The target is phosphoribosyl-dephospho-CoA transferase from Thiomonas sp. X19, possibly a single domain of it.

Target sequence: MPAIQALAAVERAWSAWPGLRWGPGGSVGFELASGLASVGNDSDLDLVVLLDRAIPRSEAHTLWKQLPHQGPARMDVQLQTPAGAVALSEYAMGAGSVMLRSANGARLTRDPWAEAPRAEVA

Starting binder, a 69-residue minibinder: SEMQRVMFRIFLFFALYLQRQIARGRLTREEAIKYAEAFISNVQNDPNVTPRGRRFLLRRLRRILRRAQ

The site spans a target helix bearing Leu7, Ala8, Glu11 and Arg12, a largely nonpolar strand surface around Trp22, Pro24, Val48 and Leu50, and a helical patch formed by Phe30, Leu32, Ala33 and Ser34. The binder meets it mainly with its first two helices.

All structures and binding effects here come from computation, not laboratory measurement. Mutations always belong to the binder, and each design is made from and compared with the reference, the best design so far.

Problem. In the first helix, Phe13 lies against target Arg21 through Pro24, Val48 and Leu50; Phe14 meets target Pro24, Gly29, Phe30 and Ala33; and Leu16 touches target Arg21. Does combining Phe13Glu, Phe14Met and Leu16Val hurt binding?

Solution. Yes, predicted binding falls, and the binder cannot be placed reliably. Putting a charge on a nonpolar surface is probably costly, although the mutations cannot be judged separately.

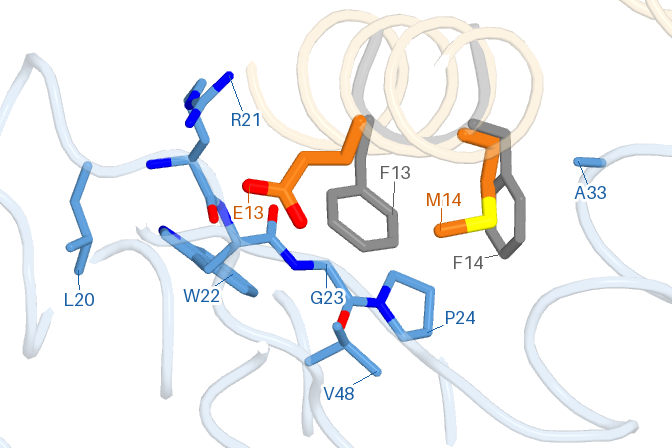
Phe13Glu and Phe14Met overlaid on the reference pose near target Trp22, Pro24 and Ala33, with old side chains gray, new ones orange and target residues blue. Throughout, dashed lines are the polar contacts of just the one model drawn; a bond that most other predictions lack is treated as absent in the text.

Problem. Phe13Met and Leu16Ile alter the same contacts around target Arg21 and Trp22, while Tyr35Lys replaces a second-helix ring touching target Phe30. Is this design a weaker or stronger partner?

Solution. Weaker, the prediction suggests, with no dependable binding position. Methionine keeps position 13 nonpolar, but the design gives up two aromatic faces, and either loss could matter.

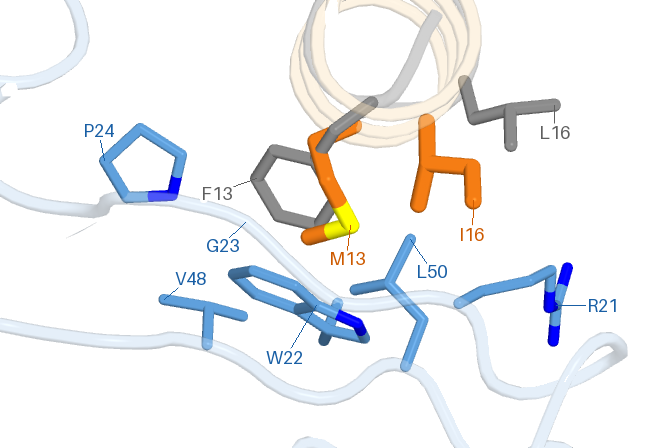
Phe13Met and Leu16Ile overlaid on the reference pose near target Arg21, Trp22 and Leu50.

Problem. Arg9, in the first helix, forms a salt bridge with target Glu11 and leans on target Trp22. Is Arg9Met affinity-enhancing, affinity-reducing or affinity-neutral?

Solution. Affinity-reducing, as modelled, and the docking becomes uncertain. Methionine is long and flexible but cannot pair with a carboxylate, so arginine's charged tip probably helps locate the helix.

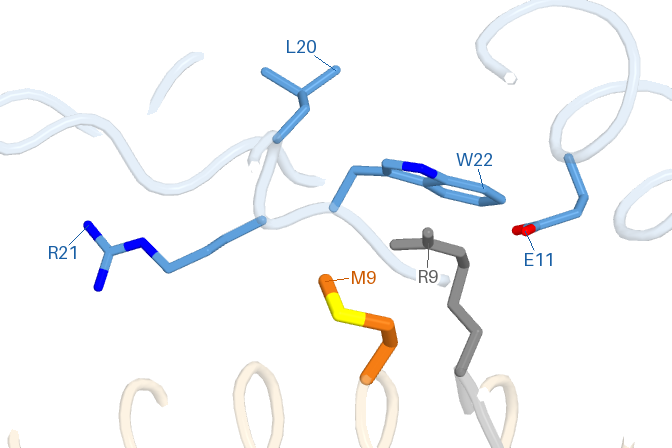
Arg9Met overlaid on the reference pose beside target Glu11 and Trp22.

Problem. Arg9Gly removes the side chain that reaches target Glu11, Phe13Leu shrinks the one covering the target's strands, and Leu27Arg changes a loop residue with no lasting target contact. Does the set help, hurt or leave binding alone?

Solution. It is predicted to hurt, and no clear pose emerges. Losing Arg9 may be enough, given the methionine result.

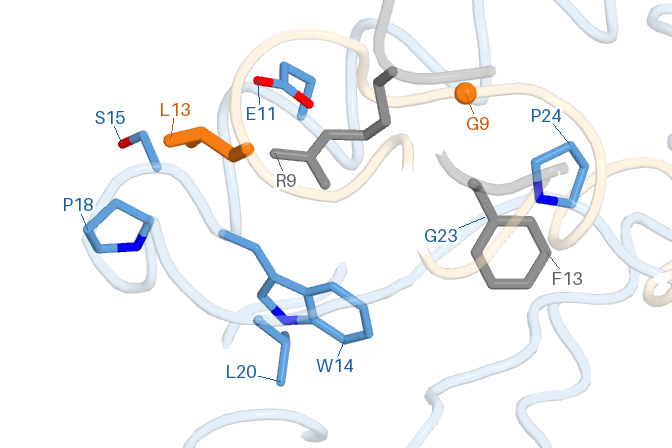
Arg9Gly and Phe13Leu overlaid on the reference pose near target Glu11, Leu20 and Pro24.

Problem. Arg26, in the loop after the first helix, makes a salt bridge with target Glu120. Is the binder improved by Arg26Leu?

Solution. It appears not; predicted binding stays about the same, so the reference stands. Leucine makes no steady target contact. This outlying salt bridge seems dispensable, perhaps because water competes well for exposed charges.

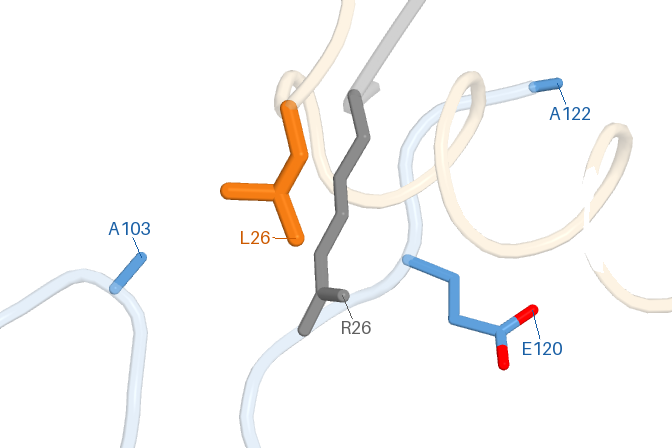
Arg26Leu near target Glu120 and Ala122.

Problem. Arg24, late in the first helix, hydrogen-bonds to the backbone of target Arg118 and touches target Glu120. Would Arg24Leu, with Phe13Leu and Leu16Asn beside the target's strands, help or hurt?

Solution. Hurt, by the prediction, which leaves the placement unresolved. Leucine offers less flat surface than Phe13 and cannot donate Arg24's hydrogen bond, while asparagine is a poorer helix former than Leu16. Any of these could contribute.

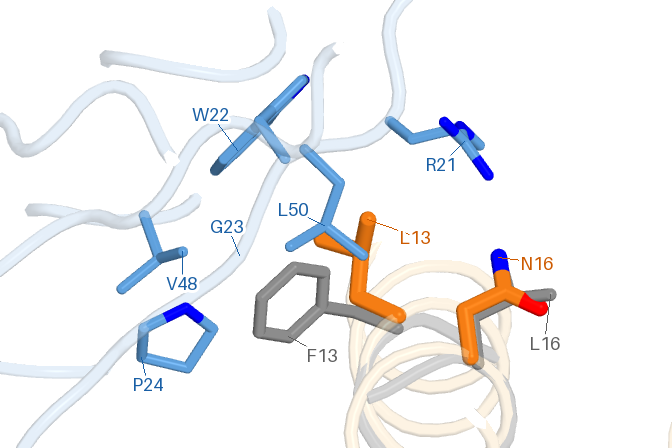
Phe13Leu and Leu16Asn overlaid on the reference pose near target Arg21, Trp22 and Val48.

Problem. Glu2, at the start of the first helix, touches target Ala8 and pairs with target Arg12. Does Glu2Asp hurt binding when Phe13Leu and Phe14Leu also replace the rings flanking target Pro24?

Solution. Yes, binding is expected to weaken, and the pose is unreliable. Each mutation keeps its chemical class but loses reach, suggesting that matching charge or greasiness is not enough somewhere in this set.

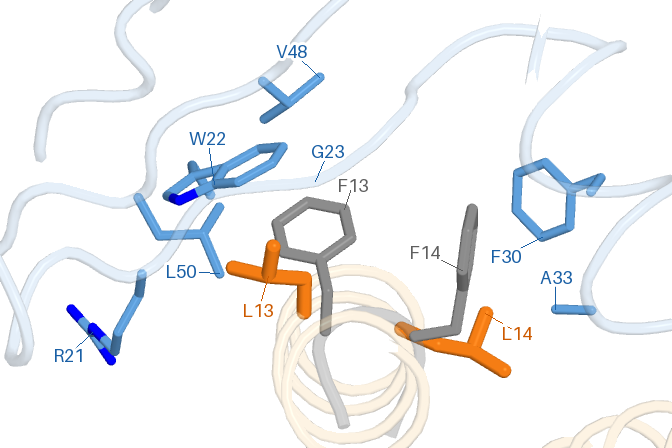
Phe13Leu and Phe14Leu overlaid on the reference pose near target Trp22, Phe30 and Leu50.

Problem. Phe39, in the second helix, rests on target Phe30, Ala33 and Ser34. Phe39Met comes with Glu2Leu, opposite target Arg12, and Leu16Arg, opposite target Arg21. Is the result a weaker or stronger partner?

Solution. Weaker, it appears from the model, which settles on no convincing arrangement. One salt bridge becomes impossible and a positive charge is introduced near another, so electrostatics may be responsible. The effect of Met39 remains unknown.

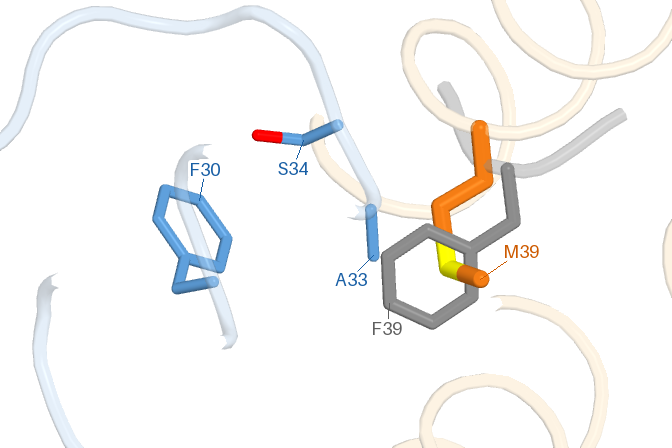
Phe39Met beside target Phe30, Ala33 and Ser34.

Problem. In the second helix, Asn42 hydrogen-bonds to the backbone of target Ala33 and Ser34, which Ala38 only grazes. Categorise Ala38Gly and Asn42Leu together with Phe13Trp, over the target's strands: affinity-enhancing, reducing or neutral?

Solution. The computed effect is affinity-reducing, without a trustworthy pose. Leucine's side chain cannot make those hydrogen bonds, glycine may loosen the helix, and tryptophan may be too large. The design does not distinguish these causes.

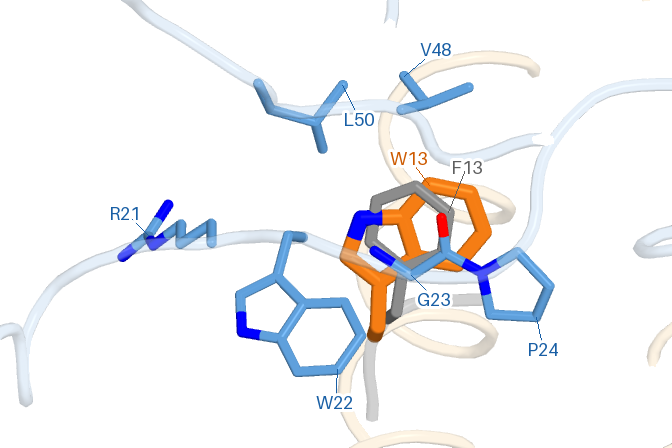
Phe13Trp among target Trp22, Pro24, Val48 and Leu50.

Problem. Phe14 projects from the first helix toward target Pro24, Gly29, Phe30 and Ala33. Rate Phe14Gly: helps, hurts or neutral?

Solution. It helps greatly in the prediction and becomes the reference. Gly14 merely brushes target Phe30 and Ala33. Elsewhere, binder Arg5 gains a salt bridge with target Glu11, and Glu2 nestles against target Arg12. Binder Ile10 leaves target Pro24, while Leu16 and Arg20 leave target Arg21, relieving a close approach of like charges.

The ring probably crowded this spot, so that removing it lets the helix seat better. Methionine and leucine here were still bulky and came with Phe13 mutations, so they do not contradict that reading.

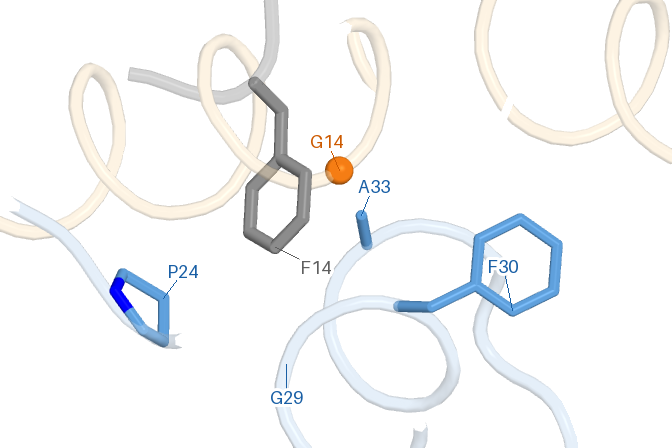
Phe14Gly facing target Pro24, Gly29, Phe30 and Ala33.

Problem. Along the new reference's first helix, Phe13 covers target Trp22 through Pro24, Val48 and Leu50; Tyr17 meets target Gly26 and Phe30; and Leu18 also touches that Phe30. Is the binder improved by Phe13Tyr, Tyr17Leu and Leu18Ile?

Solution. It appears not; predicted binding worsens sharply. Tyr13 adds a hydrogen bond to the backbone of target Trp22 but loses target Val48. Leu17 and Ile18 both reach target Phe30, though contact with Gly26 is gone, and binder Arg24 gains a salt bridge with target Glu120. The new polar contacts may fail to repay a poorer fit, but no single mutation can be blamed.

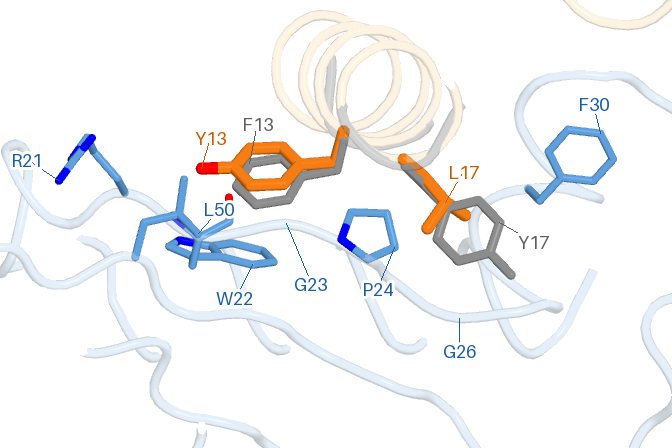
Phe13Tyr and Tyr17Leu near target Trp22, Pro24, Gly26 and Phe30.

Problem. Ile10, in the first helix, sits among target Leu7, Leu32 and Ala33. Would Ile10Met help or hurt the interaction?

Solution. Hurt, and badly, according to the model, which can no longer position the binder with confidence. Both residues are nonpolar and similar in volume, so shape is the likely issue: compact, branched isoleucine may fill this hollow as a longer, floppier chain cannot.

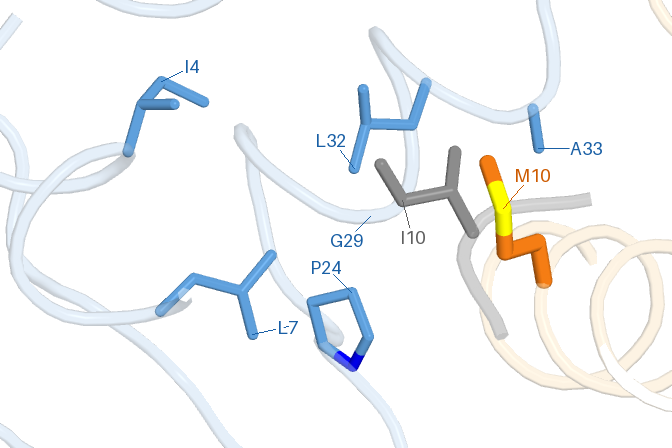
Ile10Met among target Leu7, Pro24, Leu32 and Ala33.

Problem. In the first helix, Arg5 pairs with target Glu11, Val6 touches target Leu7 and Ala8, and Arg24 now rests against target Ala122. Do Arg5His, Val6Leu and Arg24Tyr hurt binding?

Solution. Yes, predicted binding declines. His5 makes a hydrogen bond in place of the salt bridge, Leu6 keeps valine's partners, and Tyr24 has no steady contact. Binder Ile10 gains target Gly29, but binder Glu2, Met3 and Phe39 lose target Ala8, Ile4 and Ser34, respectively. Weaker charge pairing, or the larger leucine nudging the helix away, could account for the decline.

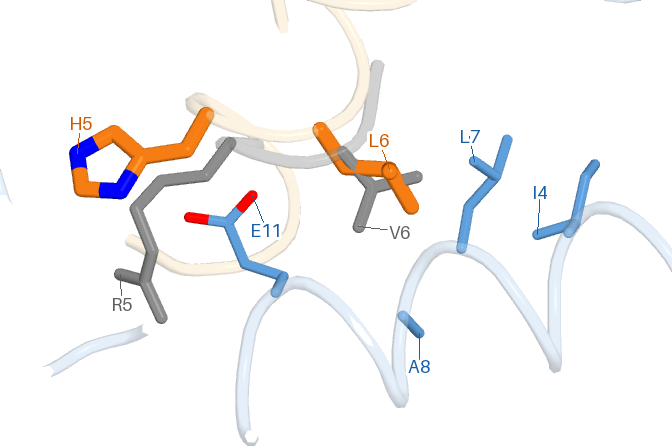
Arg5His and Val6Leu opposite target Leu7, Ala8 and Glu11.

Problem. Phe11, in the first helix, touches target Ala33. Does Phe11Tyr make a weaker or stronger partner?

Solution. Apparently neither, as computed, and the reference is kept. Tyrosine preserves the contact, and its hydroxyl probably finds room without finding a partner on the target.

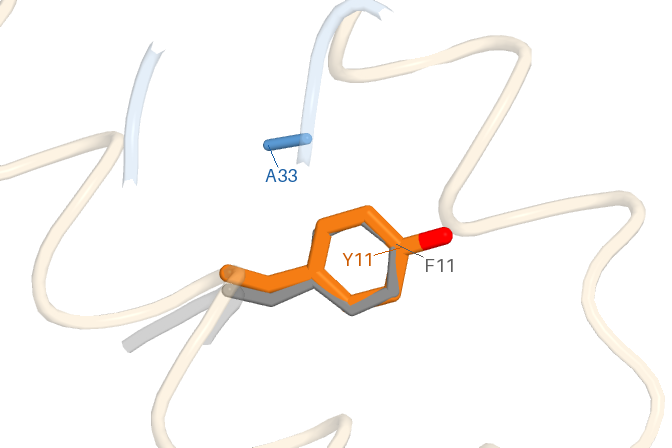
Phe11Tyr beside target Ala33.

Problem. Arg9 pairs with target Glu11 and engages target Trp22, including a hydrogen bond to its backbone. Arg9Tyr comes with Tyr17Ser, opposite target Gly26 and Phe30, and Arg24Asp, near target Ala122. Is the set affinity-enhancing, reducing or neutral?

Solution. Strongly affinity-reducing in the prediction, with no credible docking. Like methionine and glycine, tyrosine lacks the positive charge at position 9. Serine's short reach and the charge reversal at position 24 may add to the loss.

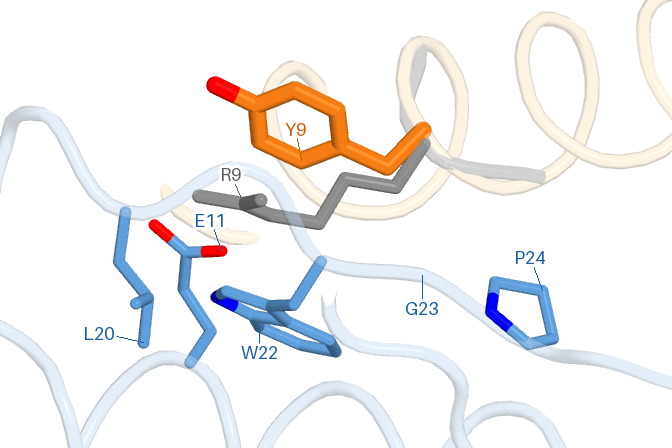
Arg9Tyr overlaid on the reference pose near target Glu11 and Trp22.

Problem. Tyr17 touches target Gly26 and Phe30, Phe39 touches target Phe30, Ala33 and Ser34, and Gly53 lies in the third helix, clear of the target. Rate Tyr17Arg, Phe39Ile and Gly53Ala together: helps, hurts or neutral?

Solution. The set is predicted to help, and all three mutations pass into the new reference. Arg17 and Ile39 keep their predecessors' partners, and Ala53 stays off the interface. Binder Ile10 regains target Pro24, and binder Ala38 settles against target Ser34. Arginine can lie along an aromatic ring, isoleucine may allow a closer approach, and alanine favors helices, but this design cannot apportion the credit.

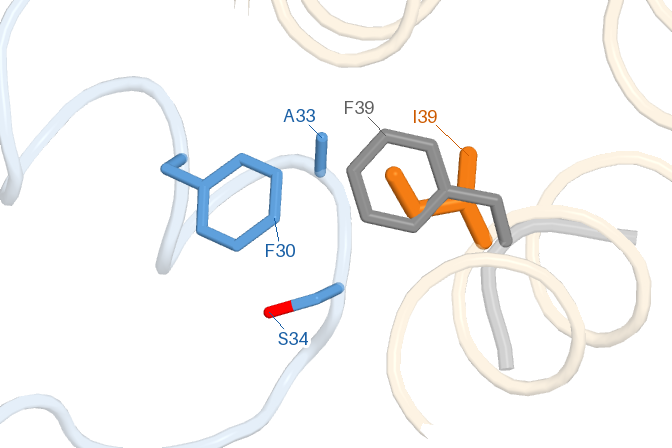
Phe39Ile against target Phe30, Ala33 and Ser34.

Problem. Ile39 now holds the second helix's contact with target Phe30, Ala33 and Ser34. Is the binder improved by Ile39Val?

Solution. It appears not; the modelled binding hardly changes, and isoleucine stays. Valine reaches the same residues, suggesting that a small branched side chain suffices for this patch.

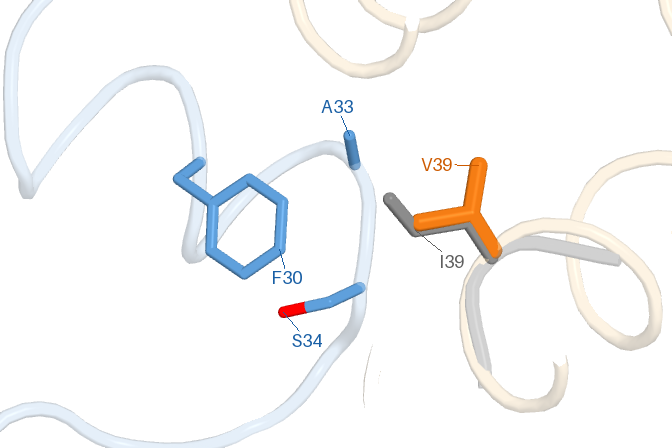
Ile39Val against target Phe30, Ala33 and Ser34.

Problem. Ala53, in the third helix, has no regular contact with the target. Would Ala53Gly help or hurt?

Solution. Neither, really, in the prediction, so alanine remains. Glycine makes no steady contact either. Since this reversal costs little, the earlier gain probably comes from Tyr17Arg, Phe39Ile or both.

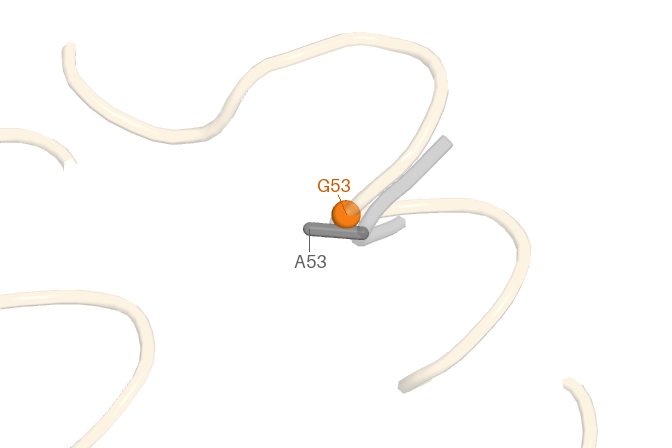
Ala53Gly, with no target residue close enough to be drawn.

The best design overall carries Phe14Gly, Tyr17Arg, Phe39Ile and Gly53Ala. Its interface is modelled with confidence, and its predicted binding is far better than the starting binder's.

Final sequence: SEMQRVMFRIFLFGALRLQRQIARGRLTREEAIKYAEAIISNVQNDPNVTPRARRFLLRRLRRILRRAQ

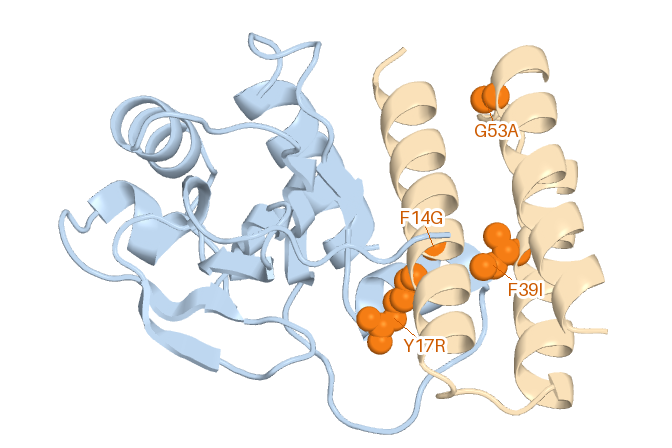
The final complex, with the target pale blue, the binder pale orange and side chains that differ from the start as orange spheres.

The predictions favor a first helix held by both charge and shape. Binder Arg9 should pair with target Glu11 and reach target Trp22, while branched Ile10 fits among target Leu7, Pro24, Leu32 and Ala33. Methionine alone at either position lowers predicted binding. Position 14 does much better as glycine than as phenylalanine, apparently because the target leaves little room beside its Phe30 and Ala33.

Phe13 seems worth keeping over the target's strands, since every design replacing it fares worse, although none changes it alone. Similarly indirect evidence supports the salt bridges from binder Glu2 and Arg5 to target Arg12 and Glu11, and the hydrogen bonds from binder Asn42 to the target backbone. Around target Phe30, the favored combination is arginine at binder position 17 with isoleucine or valine at 39. Binder positions 11, 26 and 53 tolerate the single changes tried.

The predictions argue against removing the charge at position 9, putting a longer unbranched chain at 10 or restoring the ring at 14, and against assuming that more contacts always mean a better fit.